The target is a FeoA family protein from Dethiobacter.

Target sequence: MASRISLDKCRVGDTGKITELGTKDRTILGKLMSLGIVPGVRVRLLRRGPGFLVQAGHTKVALDQRFAAHIIMEINRR

Starting nanobody, numbered sequentially like the target: EVQLVESGGGLVQAGGSLRLSCAASGSISSIFIAGWYRQAPGKQRVVVASINSDGSTTYSNSVKGRFTISRDNAKNTVYLQMNSLKPEDTAVYYCWLFTDDFKFYWGQGTQVTVSS

Modelled complex:
């Protein structure tokens, strides 16, 4: 887990692959997965503000902290 | 060991139709949410469609009105009906399932090639 970070802890411009969703809350899981936020998908954090603007492929999704904290990623930094 | 098996891919002329199927090779818990993603050559995977346990669906804008995701809960099987196919739909299509016991399964992929 040392190389894994939740999206809400990322900095703007970070890109990574989702490795898991860190919750058993079915409402949160259903929302995220229906938006295409599933393990194996690469995402980029585009903007932070009161929430998080995330790009997954050609789709941009605005998420609040509650959702972003559960998106576990392997970050592509050196 | 459970594997997802995709079927129904192949070569089709533009404007044609294909029906993809995805089923587990063994026993799994009931499907909570399932979907399809695709990966075109040199591109990253993108989600195409998803279906929730209540039957509600979500589609990417590029496939809305042309593709229909469905599920057969008795068979734990997920389908993608692909109509009005375009060359830009050419990709490897992967299914994924997330089950009620919080397990995520990926398929090995099936090639869909749409010729002009």

All structures and binding effects here are computed, not measured.

Binder F32, in CDR1, rests against target R26, while binder S50, in CDR2, grazes target S34. Is F32W+S50D beneficial, detrimental or neutral? Strongly detrimental, by prediction. The mutant cannot be placed reliably, so contacts offer no explanation.

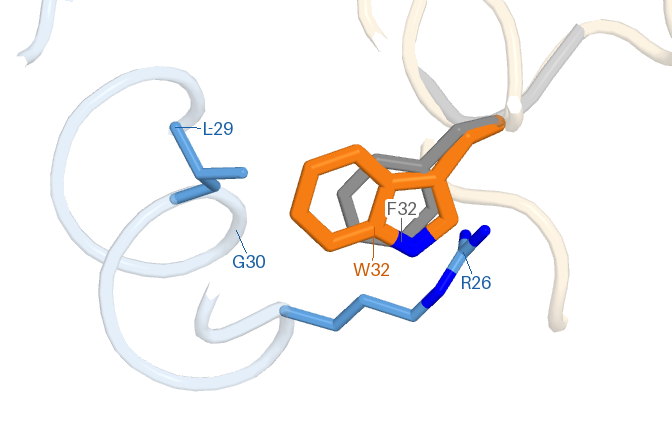
F32W overlaid on the earlier pose near target R26, L29 and G30, with the old side chain gray, the new one orange and the target blue. Dashes in these pictures mark polar contacts in a single prediction; the text follows the consensus of the predictions, so the two can differ.

Binder I33, beside F32, lies against target M33 and S34. Does binding go down with F32Y+I33W? Yes, predicted binding falls sharply, and the pose is uncertain. The larger side chains may crowd this helical part of the target.

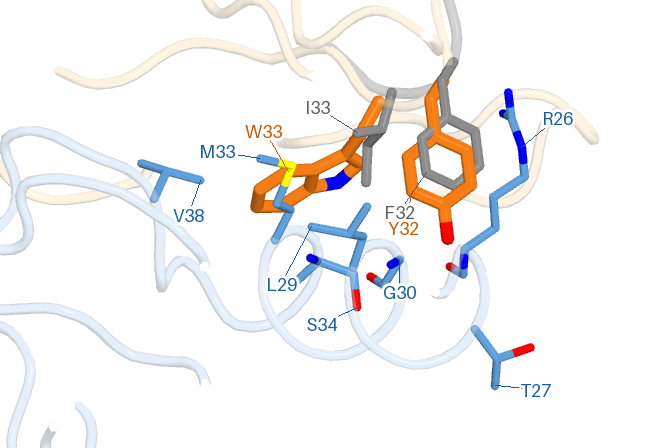
F32Y+I33W overlaid on the earlier pose near target R26, M33 and S34.

Could F32D+I33K, putting charges at those same contacts, give a tighter hold? No, the predicted hold is far looser, with no dependable pose. Charges may be a poor replacement for nonpolar surface near target M33.

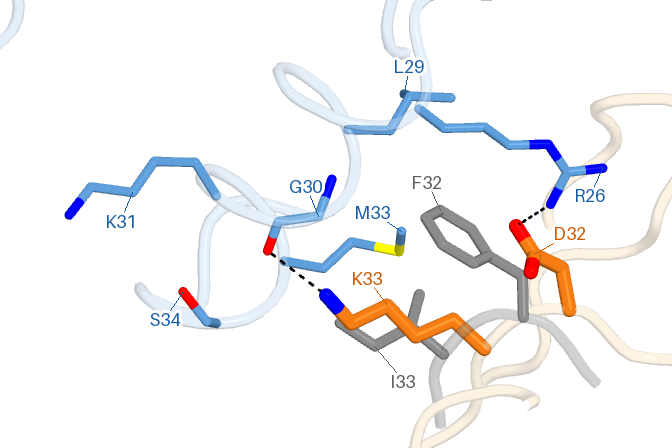
F32D+I33K near target R26, M33 and S34.

In CDR3, binder F102 touches target K24 and L29, and binder F104 covers target V38 and P39. Would F102L+F104W bind less well than the running best, still the starting design? Yes, less well in the prediction. Its placement is unclear, and either size change could be responsible.

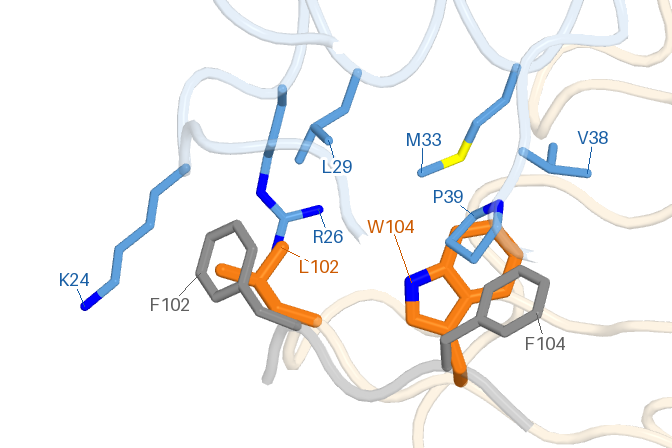
F102L+F104W near target K24, L29, V38 and P39.

How would you label F32Q+S50A, which alters the ring against target R26 and the serine near target S34? Strongly detrimental to predicted binding. No trustworthy pose emerges, though losing the ring is a plausible cause.

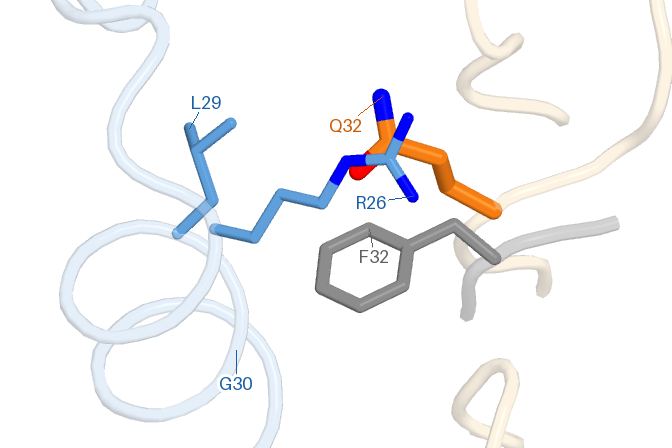
F32Q near target R26, L29 and G30.

Binder I33 meets target M33 and S34, while binder A34 has no steady contact. Does I33H+A34S lower binding? No, predicted binding rises, and this mutant becomes the running best. Binder H33 stays against target M33 and hydrogen-bonds to target S34, and binder Y37 gains a bond to the target's P39 backbone. The new serine still makes no steady contact. Histidine may suit a spot that mixes polar and nonpolar groups, but its effect is not isolated.

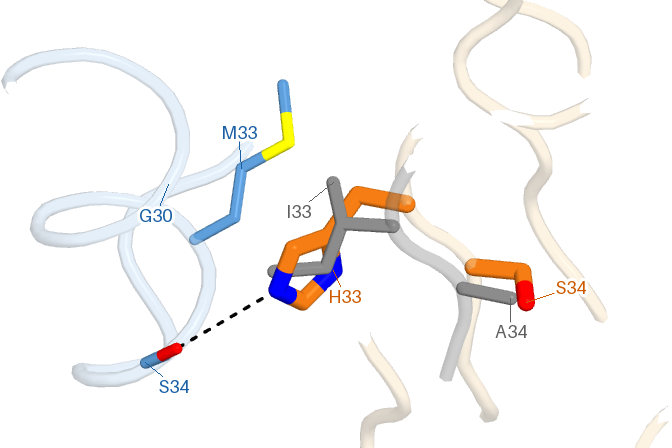
I33H+A34S near target G30, M33 and S34.

Could H33W+F102G tighten the hold by changing that histidine and the ring against target K24 and L29? No, the modelled hold is much looser, and the pose is unresolved. Tryptophan may be too bulky, and glycine leaves no side chain to cover the target.

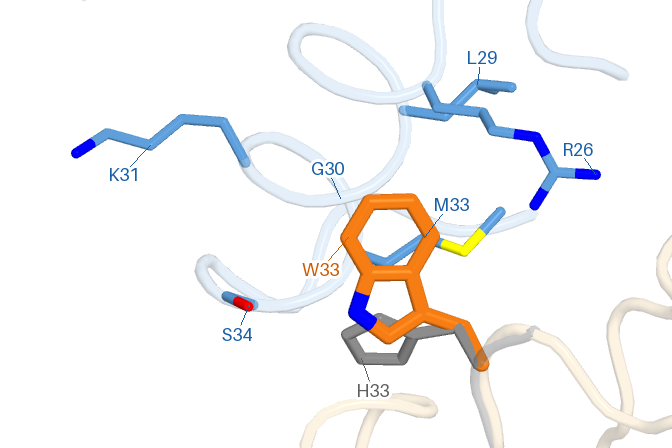
H33W overlaid on the earlier pose near target G30, M33 and S34.

Binder T58, in CDR2, only brushes target S34, and binder F102 still meets target K24 and L29. Would T58Y+F102L bind less well than the running best? Yes, far less well, as computed. Binder Y58 settles against target S34, but binder L102 keeps only K24. Losing the hydrophobic contact with target L29 may outweigh the gain.

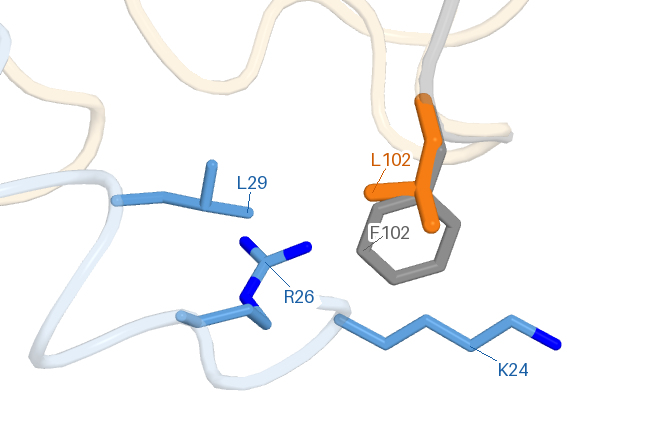
F102L near target K24, R26 and L29.

Binder D100, in CDR3, holds target R26 through a salt bridge and a backbone hydrogen bond, while binder T58 skims target S34. Is T58R+D100L helpful, harmful or neutral? Very harmful, the prediction says. Binder R58 bonds to the target's S34 backbone, and binder L100 leans on R26 and keeps the backbone bond. The salt bridge is gone, perhaps leaving the arginine short of a polar partner.

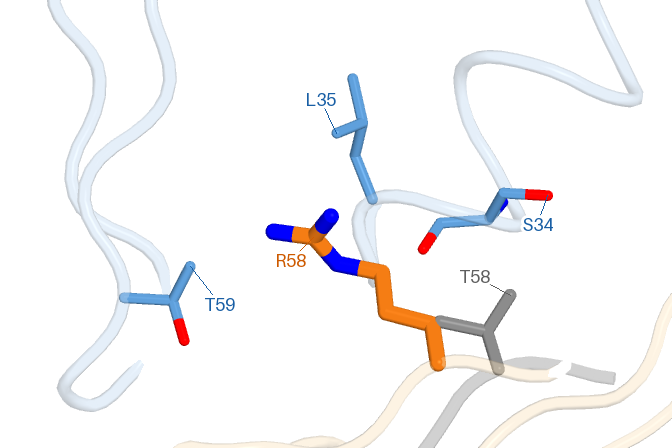
T58R near target S34, L35 and T59.

Binder W96, also in CDR3, touches target M33 and V38. Does binding drop with W96L+D100N, which also alters the salt-bridging aspartate? No, predicted binding improves, giving a new running best. Binder L96 keeps only V38, while binder N100 hydrogen-bonds to target R26 through side chain and backbone, so a neutral polar partner apparently suffices.

The surrounding contacts shift too. Binder F32 trades target G30 for M33, binder N52 replaces H33 in bonding to target S34, and binder Y37 loses its P39 bond but meets target G36. The smaller leucine may let the surfaces resettle.

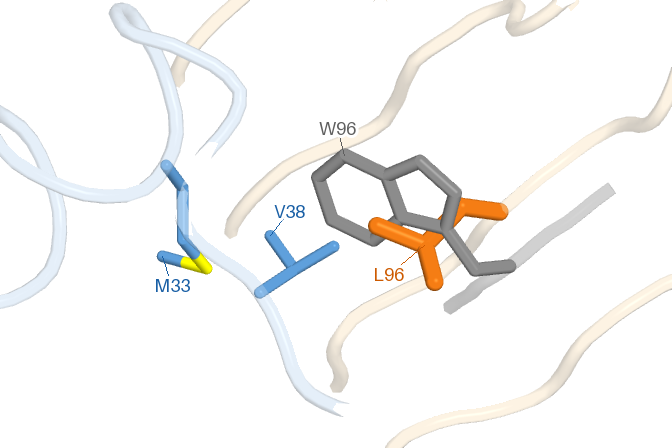
W96L near target M33 and V38.

Binder T58 now rests on target S34, and binder F102 spans target K24, R26 and L29. Could T58E+F102W strengthen the hold? No, the expected hold is looser. Binder W102 keeps the same partners, while binder E58 hardly reaches target S34. That loss or the larger ring could be the cause.

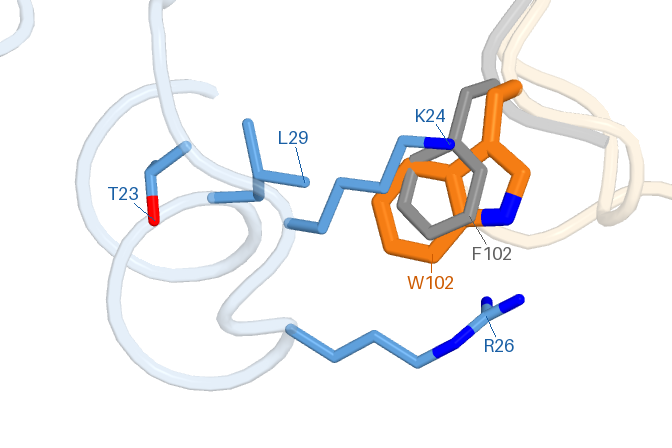
F102W near target T23, K24, R26 and L29.

Would S50R+F102I, changing the serine that grazes target M33 and S34 and that same ring, trail the running best? Yes, by a wide predicted margin. Binder R50 bonds to the target's S34 backbone and reaches G36, but binder Y37 and V47 lose G36, and binder N52 loses its bond. Binder I102 only skims the target. Arginine may displace its neighbours, while isoleucine seems to cover too little.

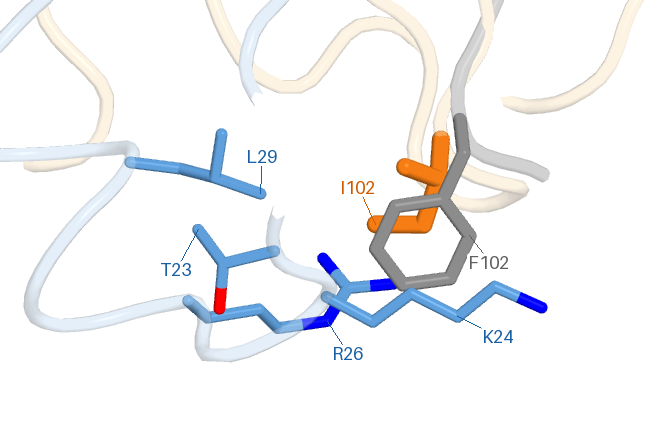
F102I near target T23, K24, R26 and L29.

Binder S50 makes only that light contact, and binder F104 lies across target M33, V38 and P39. Which label fits S50N+F104M: beneficial, detrimental or neutral? Beneficial in the model, and it becomes the running best. Binder N50 bonds to the target's S34 backbone as binder N52 lets go. Binder M104 keeps V38 and P39, and binder F32 regains target G30. Asparagine may supply reach without arginine's bulk, and flexible methionine may fit the target loop better.

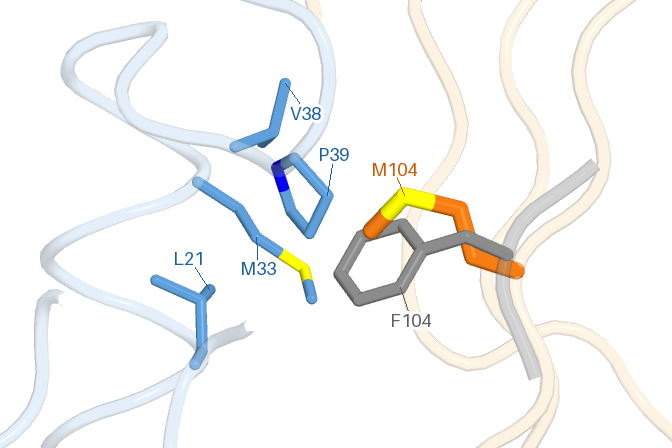
F104M near target L21, M33, V38 and P39.

Binder F32 now covers target R26, G30 and M33, while binder N52, in CDR2, just grazes target S34. Does F32W+N52L reduce binding? Yes, predicted binding drops steeply. Binder W32 adds target L29, binder L52 remains marginal, and binder N50 gains a bond to the target's M33 backbone. These contacts do not explain the decline.

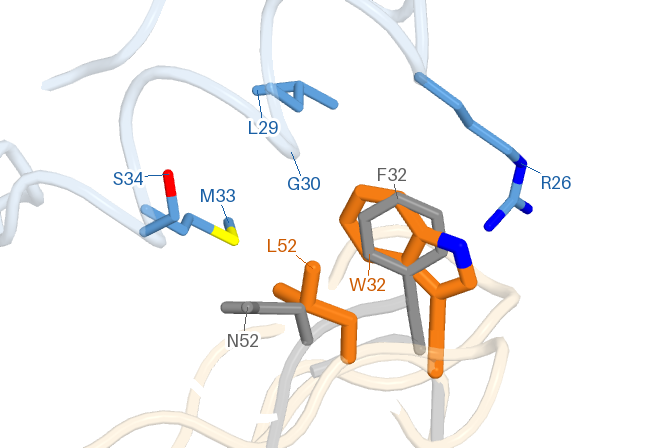
F32W+N52L near target R26, L29, G30, M33 and S34.

Binder F32 and F102 both touch target R26, the former also meeting G30 and M33, the latter K24 and L29. Could F32E+F102M grip more tightly? No, the computed grip is far weaker. Binder E32 forms a salt bridge with R26 but abandons G30 and M33, binder M102 keeps only K24, and binder N100 loses its side-chain bond. The bridge apparently cannot make up for the lost packing.

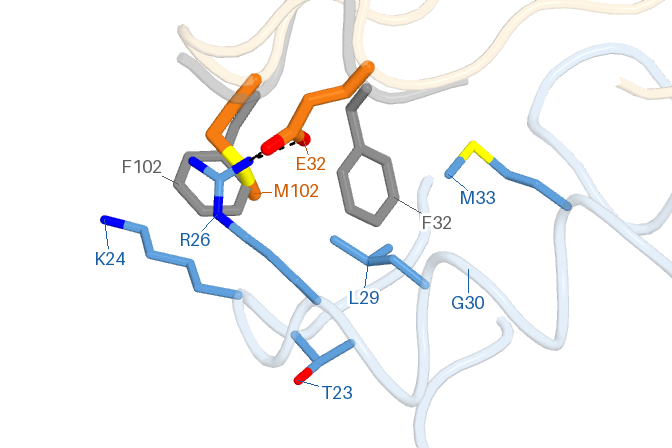
F32E+F102M near target K24, R26, L29 and M33.

Would F32Y+N50S bind less well, given binder F32's place on the helix and binder N50's bond to the target's S34 backbone? Yes, much less well by prediction. Binder Y32 bonds to the target's R26 backbone but leaves G30 and M33, serine loses the S34 bond, and binder Y37 loses target V41. The hydroxyl may pull the ring out of place, and serine is probably too short.

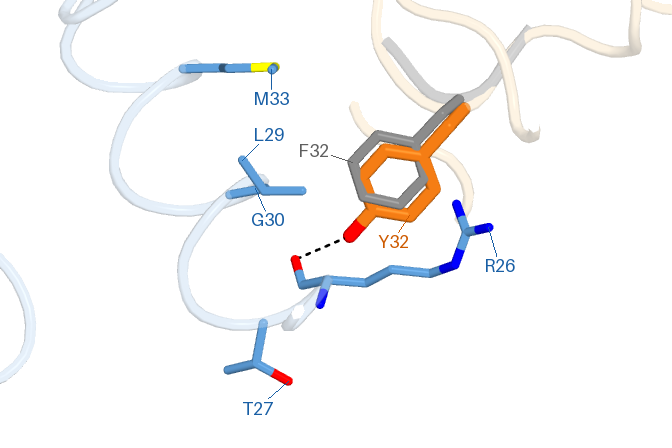
F32Y near target R26, G30 and M33.

Binder F98, in CDR3, sits on target L29 and M33, and binder M104 on target V38 and P39. Is F98Y+M104F a gain, a loss or neither? A predicted loss. Binder Y98 keeps its partners and binder F104 adds target L21 and M33, but binder F32 loses target G30. A ring at 104 may shift the fit, though the added hydroxyl could also matter.

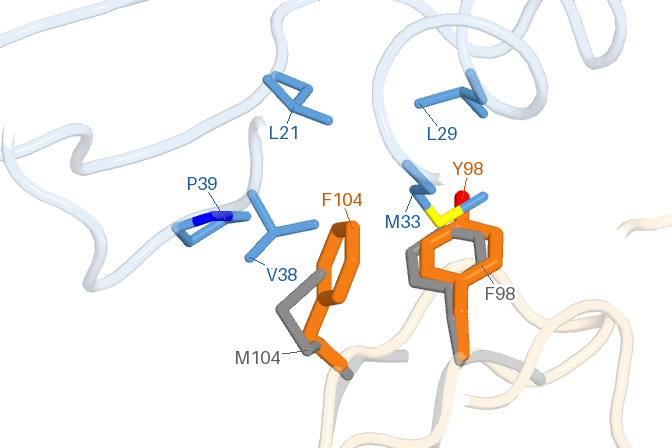
F98Y+M104F near target L29, M33, V38 and P39.

The best design overall carries I33H+A34S, W96L+D100N and S50N+F104M. It has a confidently modelled interface and is predicted to bind far better than the start.

Final sequence: EVQLVESGGGLVQAGGSLRLSCAASGSISSIFHSGWYRQAPGKQRVVVANINSDGSTTYSNSVKGRFTISRDNAKNTVYLQMNSLKPEDTAVYYCLLFTNDFKMYWGQGTQVTVSS

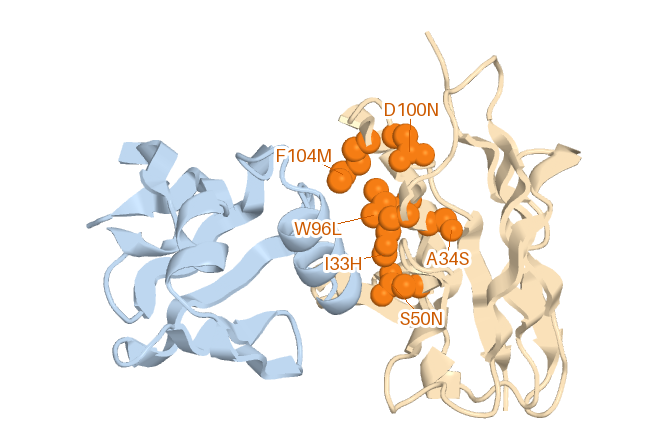
The final complex, with the target pale blue, the binder pale orange and side chains differing from the start as orange spheres.

The predictions favor phenylalanines at binder positions 32, 98 and 102, covering target K24 and the helical surface of R26, L29, G30 and M33. Around them, they favor modest polar side chains: binder H33 against target M33, N50 bonding to the target's S34 backbone, and N100 bonding to target R26. On the target loop around G36, V38 and P39, they favor nonaromatic, hydrophobic L96 and M104, supported by the binder's framework residues Y37, V47 and W106.

Substitutions always come in pairs here, so individual preferences remain inferences. Still, the predictions argue against replacing binder F32 or F102, putting tryptophan or lysine at 33, placing a charge at 50, or giving up hydrophobic coverage for an extra salt bridge or hydrogen bond.